# Swapping side chains on a minibinder for TrpGD

The target was the bacterial bifunctional protein TrpGD, possibly just one domain of it.

Target sequence: MILIIDNFDSFTYNVYQYIGNLYKDIKIYRNNEITIDEIKMLNPRGIIISPGPKTPKDAGISMDVIKEFYKTTPILGICLGHQAIGEVFGGEVIRAEKIMHGKTSNINHDGKGLFTGINKPLRVMRYHSLVISKDSTLDEFEVTAKSEDDDEIMGICHKKYPLHGVQFHPESIFTEDGMKIIENFINLIR

Starting binder sequence: MEPEDVKTFEDAIEFAEELIKKFLKMGLSEKGLGFLEAEVKIAYPELSEEEVHEVFKRAKKKLQ

This is the structural model for those sequences.
Amino acid sequence: MILIIDNFDSFTYNVYQYIGNLYKDIKIYRNNEITIDEIKMLNPRGIIISPGPKTPKDAGISMDVIKEFYKTTPILGICLGHQAIGEVFGGEVIRAEKIMHGKTSNINHDGKGLFTGINKPLRVMRYHSLVISKDSTLDEFEVTAKSEDDDEIMGICHKKYPLHGVQFHPESIFTEDGMKIIENFINLIR
Amino acid sequence: MEPEDVKTFEDAIEFAEELIKKFLKMGLSEKGLGFLEAEVKIAYPELSEEEVHEVFKRAKKKLQ
């Protein structure tokens, strides 16, 4: 079963659809509708933290879920979820110099993990005013992607555990190879 | 067609046709097509909801 934590995002259904094309058993709970103990009872094989408004601190249970499960369960954080991963591990979430509201960028990436079998540069959709600061010391993470236009962190991956974040929206029709990125995450679920 | 190539209303219709084809080719449900309209409205805020709806109405008709 894949668990989606919904941070009240307009596009959570797109995330559900993309996952559902590749994986059968999906459950969705809003960030204020489920507890850590209830998630333990569900025993998810993978967890997705959705996009959403505001900051990681406003994202209900999302940061607690990352802290509790990242060592045992593959986790993908999208946009706000990516920022929540950064914040949990001591990164700083700040206002971006340029607000991206429904605009695409080309990104360079490492060709590994989520980006396996994907050409670069990759065109991706961005809907964010916040970023993980480039000055953040995230010693446990590798930066897996950066935007070409504004050099912002677009992807991170934990060095040891299958904990991934992307600032862009793989669930957007405007993101090239978005389905392949989702497939690469699902392949971590065994 | 690239998003930045959309200059006219007719360009928007052609672009919507491509998005619908891509969406369905990925095996996604036709029930999700309404989310394409929402995403286009956010990406092209200069178009009204009515204009986006008309674009998609015409794009769907051309694909029949």

All structures and binding outcomes here were predicted from modelled interfaces rather than measured.

## The binder's loops and helices

The first candidate made two swaps in the starting binder, P3V and L28F. P3 had rested against target F174, while L28, in the loop after the first helix, had lain among target Q17, Y18, N21 and M179. The candidate was expected to be a weaker binder, so the starting design remained the baseline. It could not be placed reliably on the target, leaving no contacts to explain the loss.

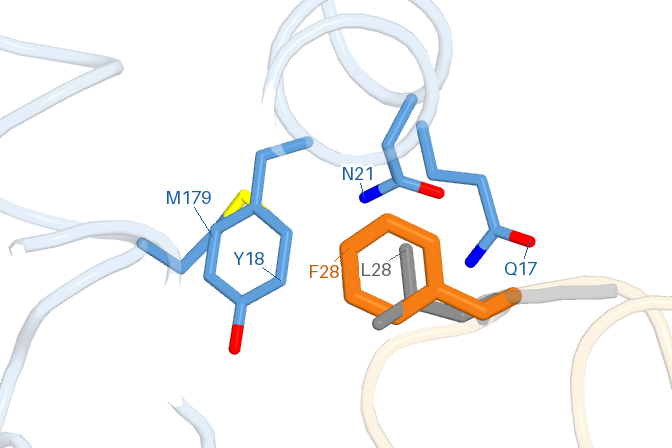
L28F overlaid on the earlier pose, with the old side chain in gray, the new one in orange, and target Q17, Y18, N21 and M179 in blue. Here and below, any dashes link polar atoms that lie close in one sampled model; the text counts only contacts that most of the models share.

The next candidate combined L28F with F35A and A43V. In the binder's second helix, F35 had touched target Y13 and N14, and A43 had touched target F174. This design was expected to be a stronger binder and became the baseline. F28 kept the leucine's partners, A35 only grazed target N14, and V43 stayed against target F174. Binder E39 also gained packing and a hydrogen bond with target Y127. The larger side chains at 28 and 43 may have filled space better, or trimming F35 may have let the helix settle.

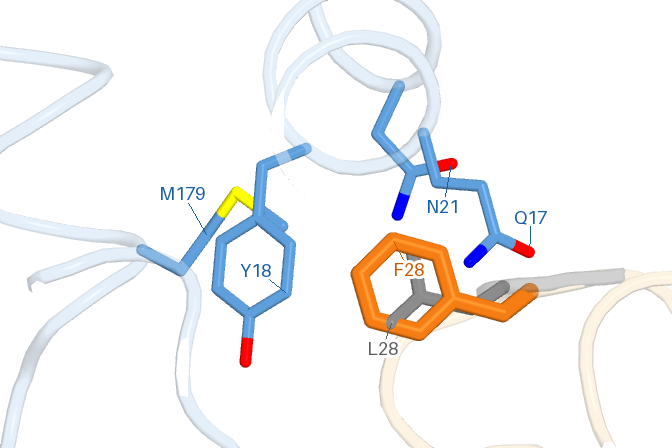
L28F beside target Q17, Y18, N21 and M179.

P3V was then tried with F15I and L36N. Binder P3 and the first helix's F15 had both leaned on target F174, and the second helix's L36 on target I173. The prediction was for a stronger binder, and all three swaps were carried forward. V3 reached target T104 as well as F174, while I15 and N36 kept their predecessors' partners. New hydrogen bonds joined binder E4 to target T104 and binder K22 to the backbone of target T175. Losing the rigid proline may have helped the loop adjust, although the first candidate suggested that any such benefit depended on other swaps.

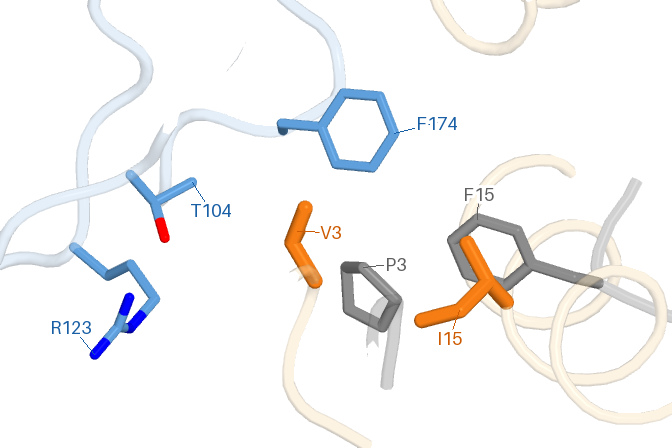
P3V and F15I with target T104, R123 and F174.

## Polar contacts and the loop at position 28

E4G and K22E came next. Binder E4 had hydrogen-bonded to the side chain and backbone of target T104 and formed a salt bridge with target R123. K22, in the first helix, had lain against target I173 and bonded to the backbone of I173 and T175. A much weaker binder was expected, and the baseline stood. No dependable pose emerged. Glycine has no side chain to make E4's bonds, and glutamate cannot replace lysine as a donor to backbone oxygens, so either swap could have been costly.

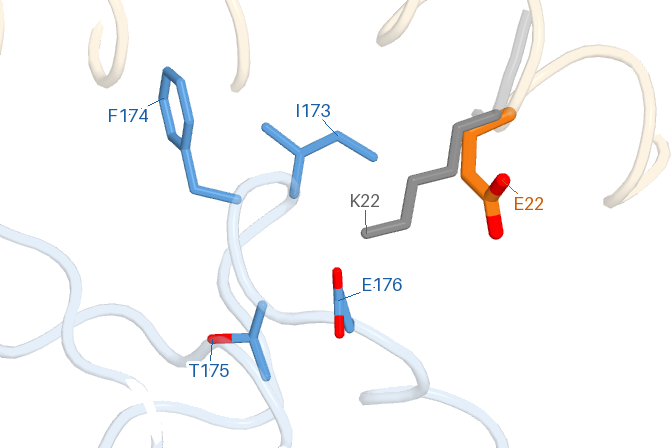
K22E overlaid on the earlier pose, near target I173, F174, T175 and E176.

Another candidate carried the loop swaps V3L, E4S and F28N. V3 had touched target T104 and F174, E4 had held target T104 and R123, and F28 had covered the patch around target Y18. It was expected to be a weaker binder and was set aside. L3 kept only target F174, and S4 made no lasting contact. N28 touched target Q17 and hydrogen-bonded to N21, but left Y18 and M179. Binder I15 and I42 also lost target F174 and F11, respectively. The new hydrogen bond apparently could not repay these losses.

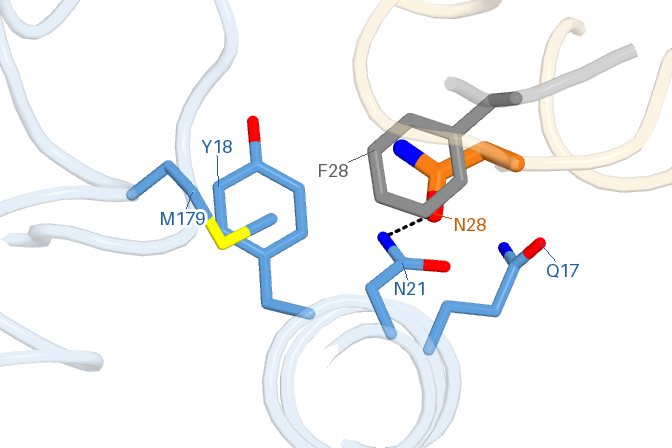
F28N beside target Q17, Y18, N21 and M179.

E4S appeared again, now with F28Y and V43S. Binder E4 and F28 had the partners just described, and V43 had sat against target G102 and F174. This combination was expected to be a far weaker binder and was dropped. Its position on the target was uncertain. The serines plausibly gave up a salt bridge and nonpolar packing, but the effect of the tyrosine's hydroxyl could not be separated from theirs.

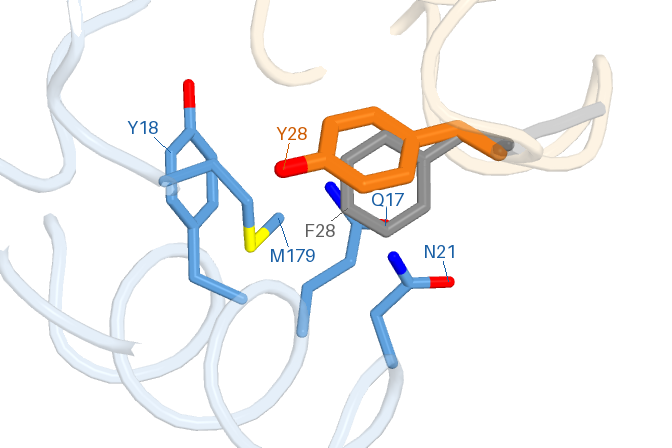
F28Y overlaid on the earlier pose, among target Q17, Y18, N21 and M179.

## Around target S172, I173 and F174

V3I, E39N and V43F were made together. Both binder valines had touched target F174. E39, in the second helix, had contacted target F11, Y127, S172 and F174, with hydrogen bonds to Y127, S172 and the I173 backbone. The result was expected to be a much weaker binder, leaving the baseline in place. No reliable arrangement was found. The shorter, neutral asparagine may have broken the glutamate's network, and a ring at 43 may have crowded the interface.

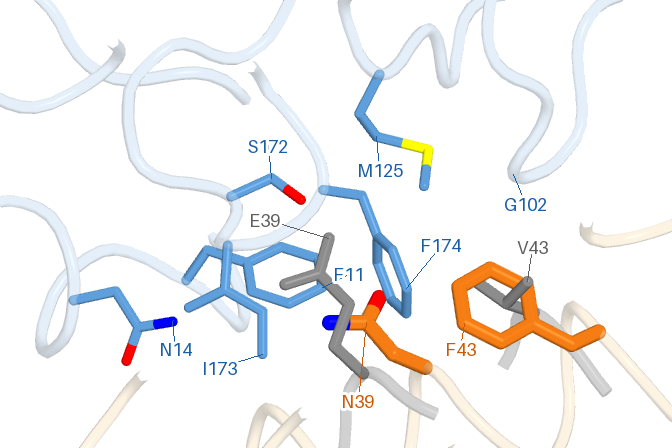
E39N and V43F with target F11, N14, G102, M125, S172, I173 and F174.

The following candidate comprised G27N, E39D and V40E. Binder G27, in a loop, had no regular partner, E39 had made the bonds around target S172, and neighbouring V40 had touched target F174. The model pointed to a far weaker binder, and nothing was kept. Without a trustworthy pose, the cause could only be inferred. Aspartate keeps glutamate's charge but has less reach, and V40E put another charge where a nonpolar group had met an aromatic ring.

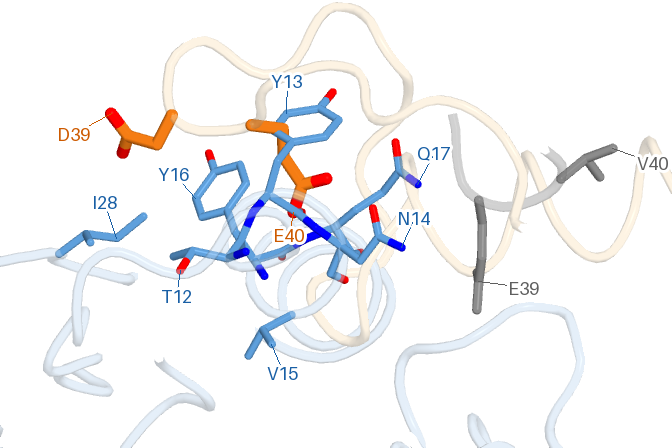
E39D and V40E overlaid on the earlier pose, with target T12, Y13, N14, V15, Y16, Q17 and I28.

Next were E2M, L19A and E39W. Binder E2 had formed a salt bridge with target R123, the first helix's L19 had nestled against target I173 and F174, and E39 had bonded to target Y127, S172 and I173. This candidate, too, was expected to be a much weaker binder and was discarded. Its contacts could not be assigned with confidence. Alanine may have left a hollow, while bulky tryptophan was unlikely to reproduce the bonds of a carboxylate.

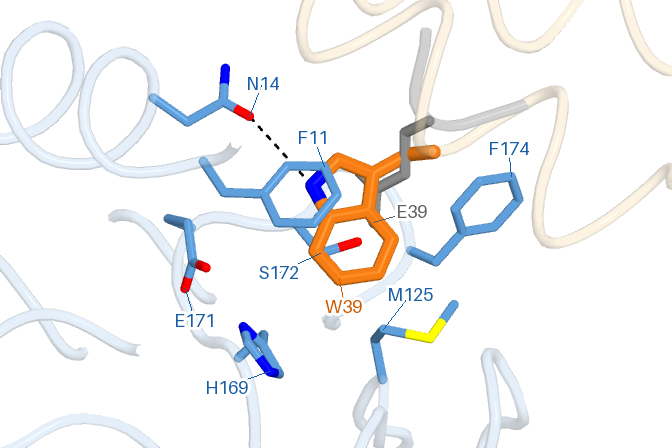
E39W among target F11, N14, M125, H169, E171, S172 and F174.

L19E, F23S and V40I changed three nonpolar residues in the binder's helices. L19 had touched target I173 and F174, F23 target Q17 and I173, and V40 target F174. A far weaker binder was predicted, so the baseline held. The candidate had no well-defined pose. Putting charged and small polar side chains next to target I173 probably disrupted hydrophobic packing, though V40I could also have contributed.

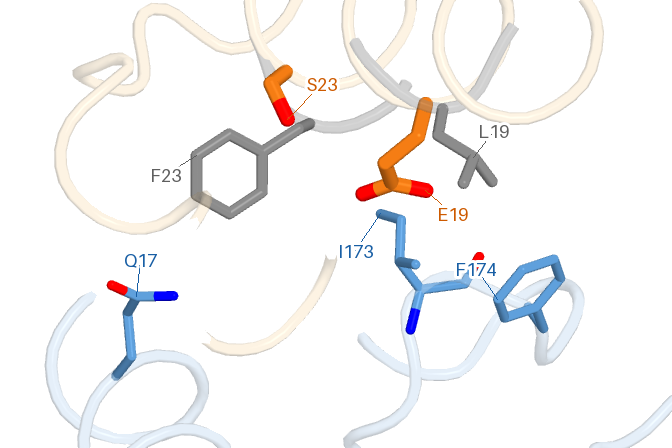
L19E and F23S overlaid on the earlier pose, near target Q17, I173 and F174.

## Target R123 and the helix bearing Q17

One candidate brought together E2R, M26F and N36M. Binder E2 had paired with target R123, and N36 had touched target I173. M26, in the first helix, had lain against target Y18 and M179, its backbone bonded to target N21. The design was expected to be a much weaker binder and was not retained. R2 placed a positive charge close to target R123. F26 kept the backbone bond and touched target N21 and M179, while M36 stayed on target I173.

Elsewhere, binder F23 gained target Y18, and binder S29 and K31 reached target Y13. However, binder V3 and E4 lost contacts with target T104, and I15 left target F174. Charge repulsion may have displaced the binder's N-terminal loop, though the new ring could also have shifted the fit.

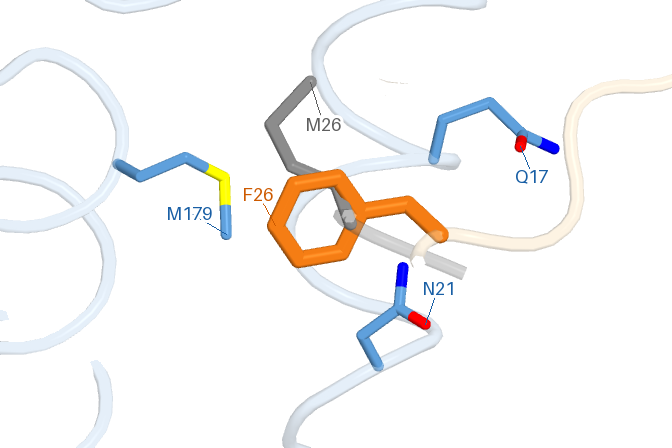
M26F, with the old binder overlaid on the new pose, beside target Q17, N21 and M179.

E2L was then paired with F23Y. Binder E2 had both packed against target R123 and formed a salt bridge with it, and F23 had touched target Q17 and I173. This candidate was expected to be a stronger binder and took over as the baseline. L2 still lay against target R123, without the salt bridge. Y23 kept target I173 and added a hydrogen bond to target Q17. The tyrosine may have helped by adding a polar contact while preserving the ring, but neither swap was tested alone.

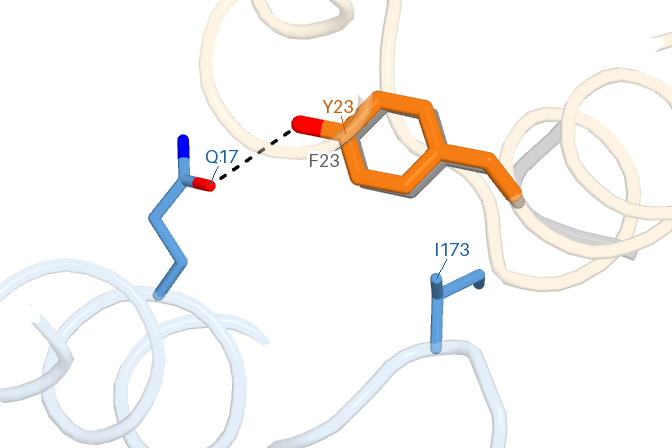
F23Y with target Q17 and I173.

## The rim and the neighbours of target F174

S29P, K31E and E49L fell in a binder loop, the second helix and the third helix, respectively. None of the old residues had consistently touched the target. The expectation was a weaker binder, and the baseline was unchanged. The new residues made no steady contact either, so the contacts did not explain the result.

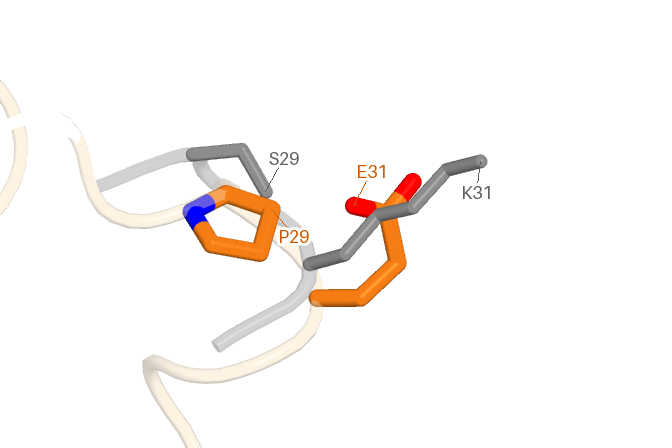
S29P and K31E, with no target residue near enough to be drawn.

L2E and V43A restored two starting residues, alongside V52L. Binder L2 had touched target R123 and V43 had touched target G102 and F174, while V52, in the third helix, had no persistent target partner. This set was expected to give a far weaker binder and was left behind. No pose could be trusted. Since E2 had served in earlier baselines, reduced packing at 43 or a disturbed fold around 52 seemed likelier causes.

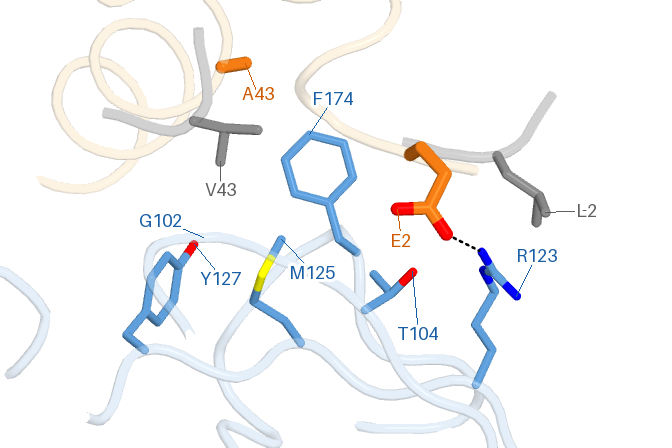
V43A and L2E with target G102, T104, R123, M125, Y127 and F174.

I15F was tried with P45E. Binder I15 had only brushed target F174, and P45, in the loop after the second helix, had made no regular target contact. The candidate was expected to be a much weaker binder, and neither swap was adopted. It could not be positioned with confidence. F15 had been compatible with earlier poses, so either the ring no longer suited its altered neighbours or, perhaps, the loop relied on proline's stiffness.

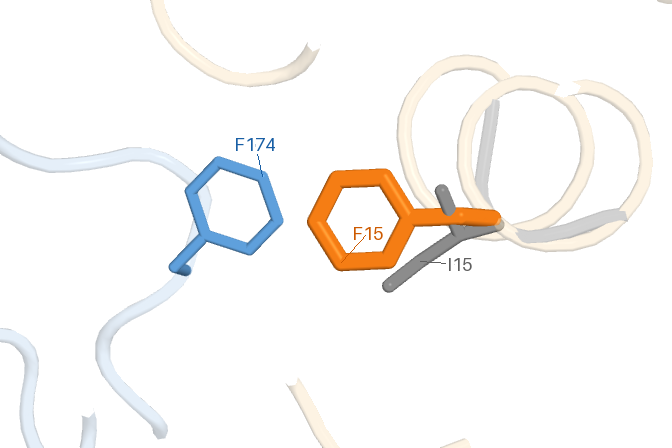
I15F overlaid on the earlier pose, beside target F174.

## The whole interface

The best design was the baseline established by E2L and F23Y, which also carried P3V, F15I, L28F, F35A, L36N and A43V. It was expected to be a far stronger binder than the starting design, and its interface was modelled with confidence.

Final binder sequence: MLVEDVKTFEDAIEIAEELIKKYLKMGFSEKGLGANEAEVKIVYPELSEEEVHEVFKRAKKKLQ

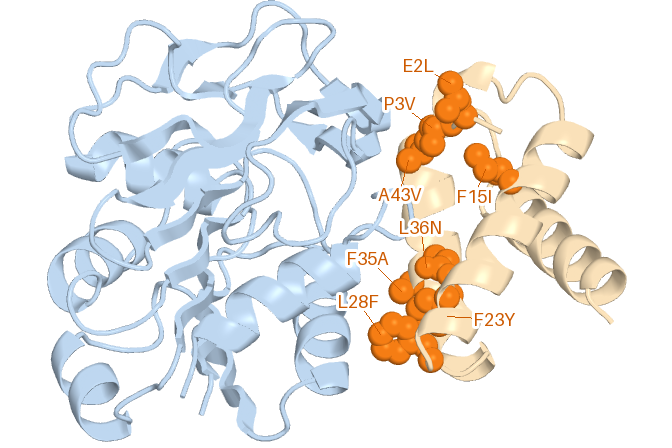
The final complex, with the target in pale blue, the binder in pale orange, and side chains that differ from the start as orange spheres.

The predictions favored a largely nonpolar cover over target I173 and F174, supplied by binder V3, L19, V40, V43 and the ring of Y23, with polar N36 tolerated alongside. They also favored large hydrophobic side chains, binder M26 and F28, over target Y18 and M179. Around this packing, they favored polar groups with suitable reach: binder E39 for target Y127 and S172, K22 for the backbone of target I173 and T175, E4 for target T104 and R123, and the Y23 hydroxyl for target Q17. At binder position 2, leucine served without a salt bridge.

The predictions disfavored candidates that put a positive charge beside target R123, replaced binder E4, K22 or E39, or placed small or polar side chains at binder positions 19, 28, 40 and 43. Even swaps away from the contact surface were not always harmless. Because every candidate carried several swaps, these preferences described combinations more securely than single residues.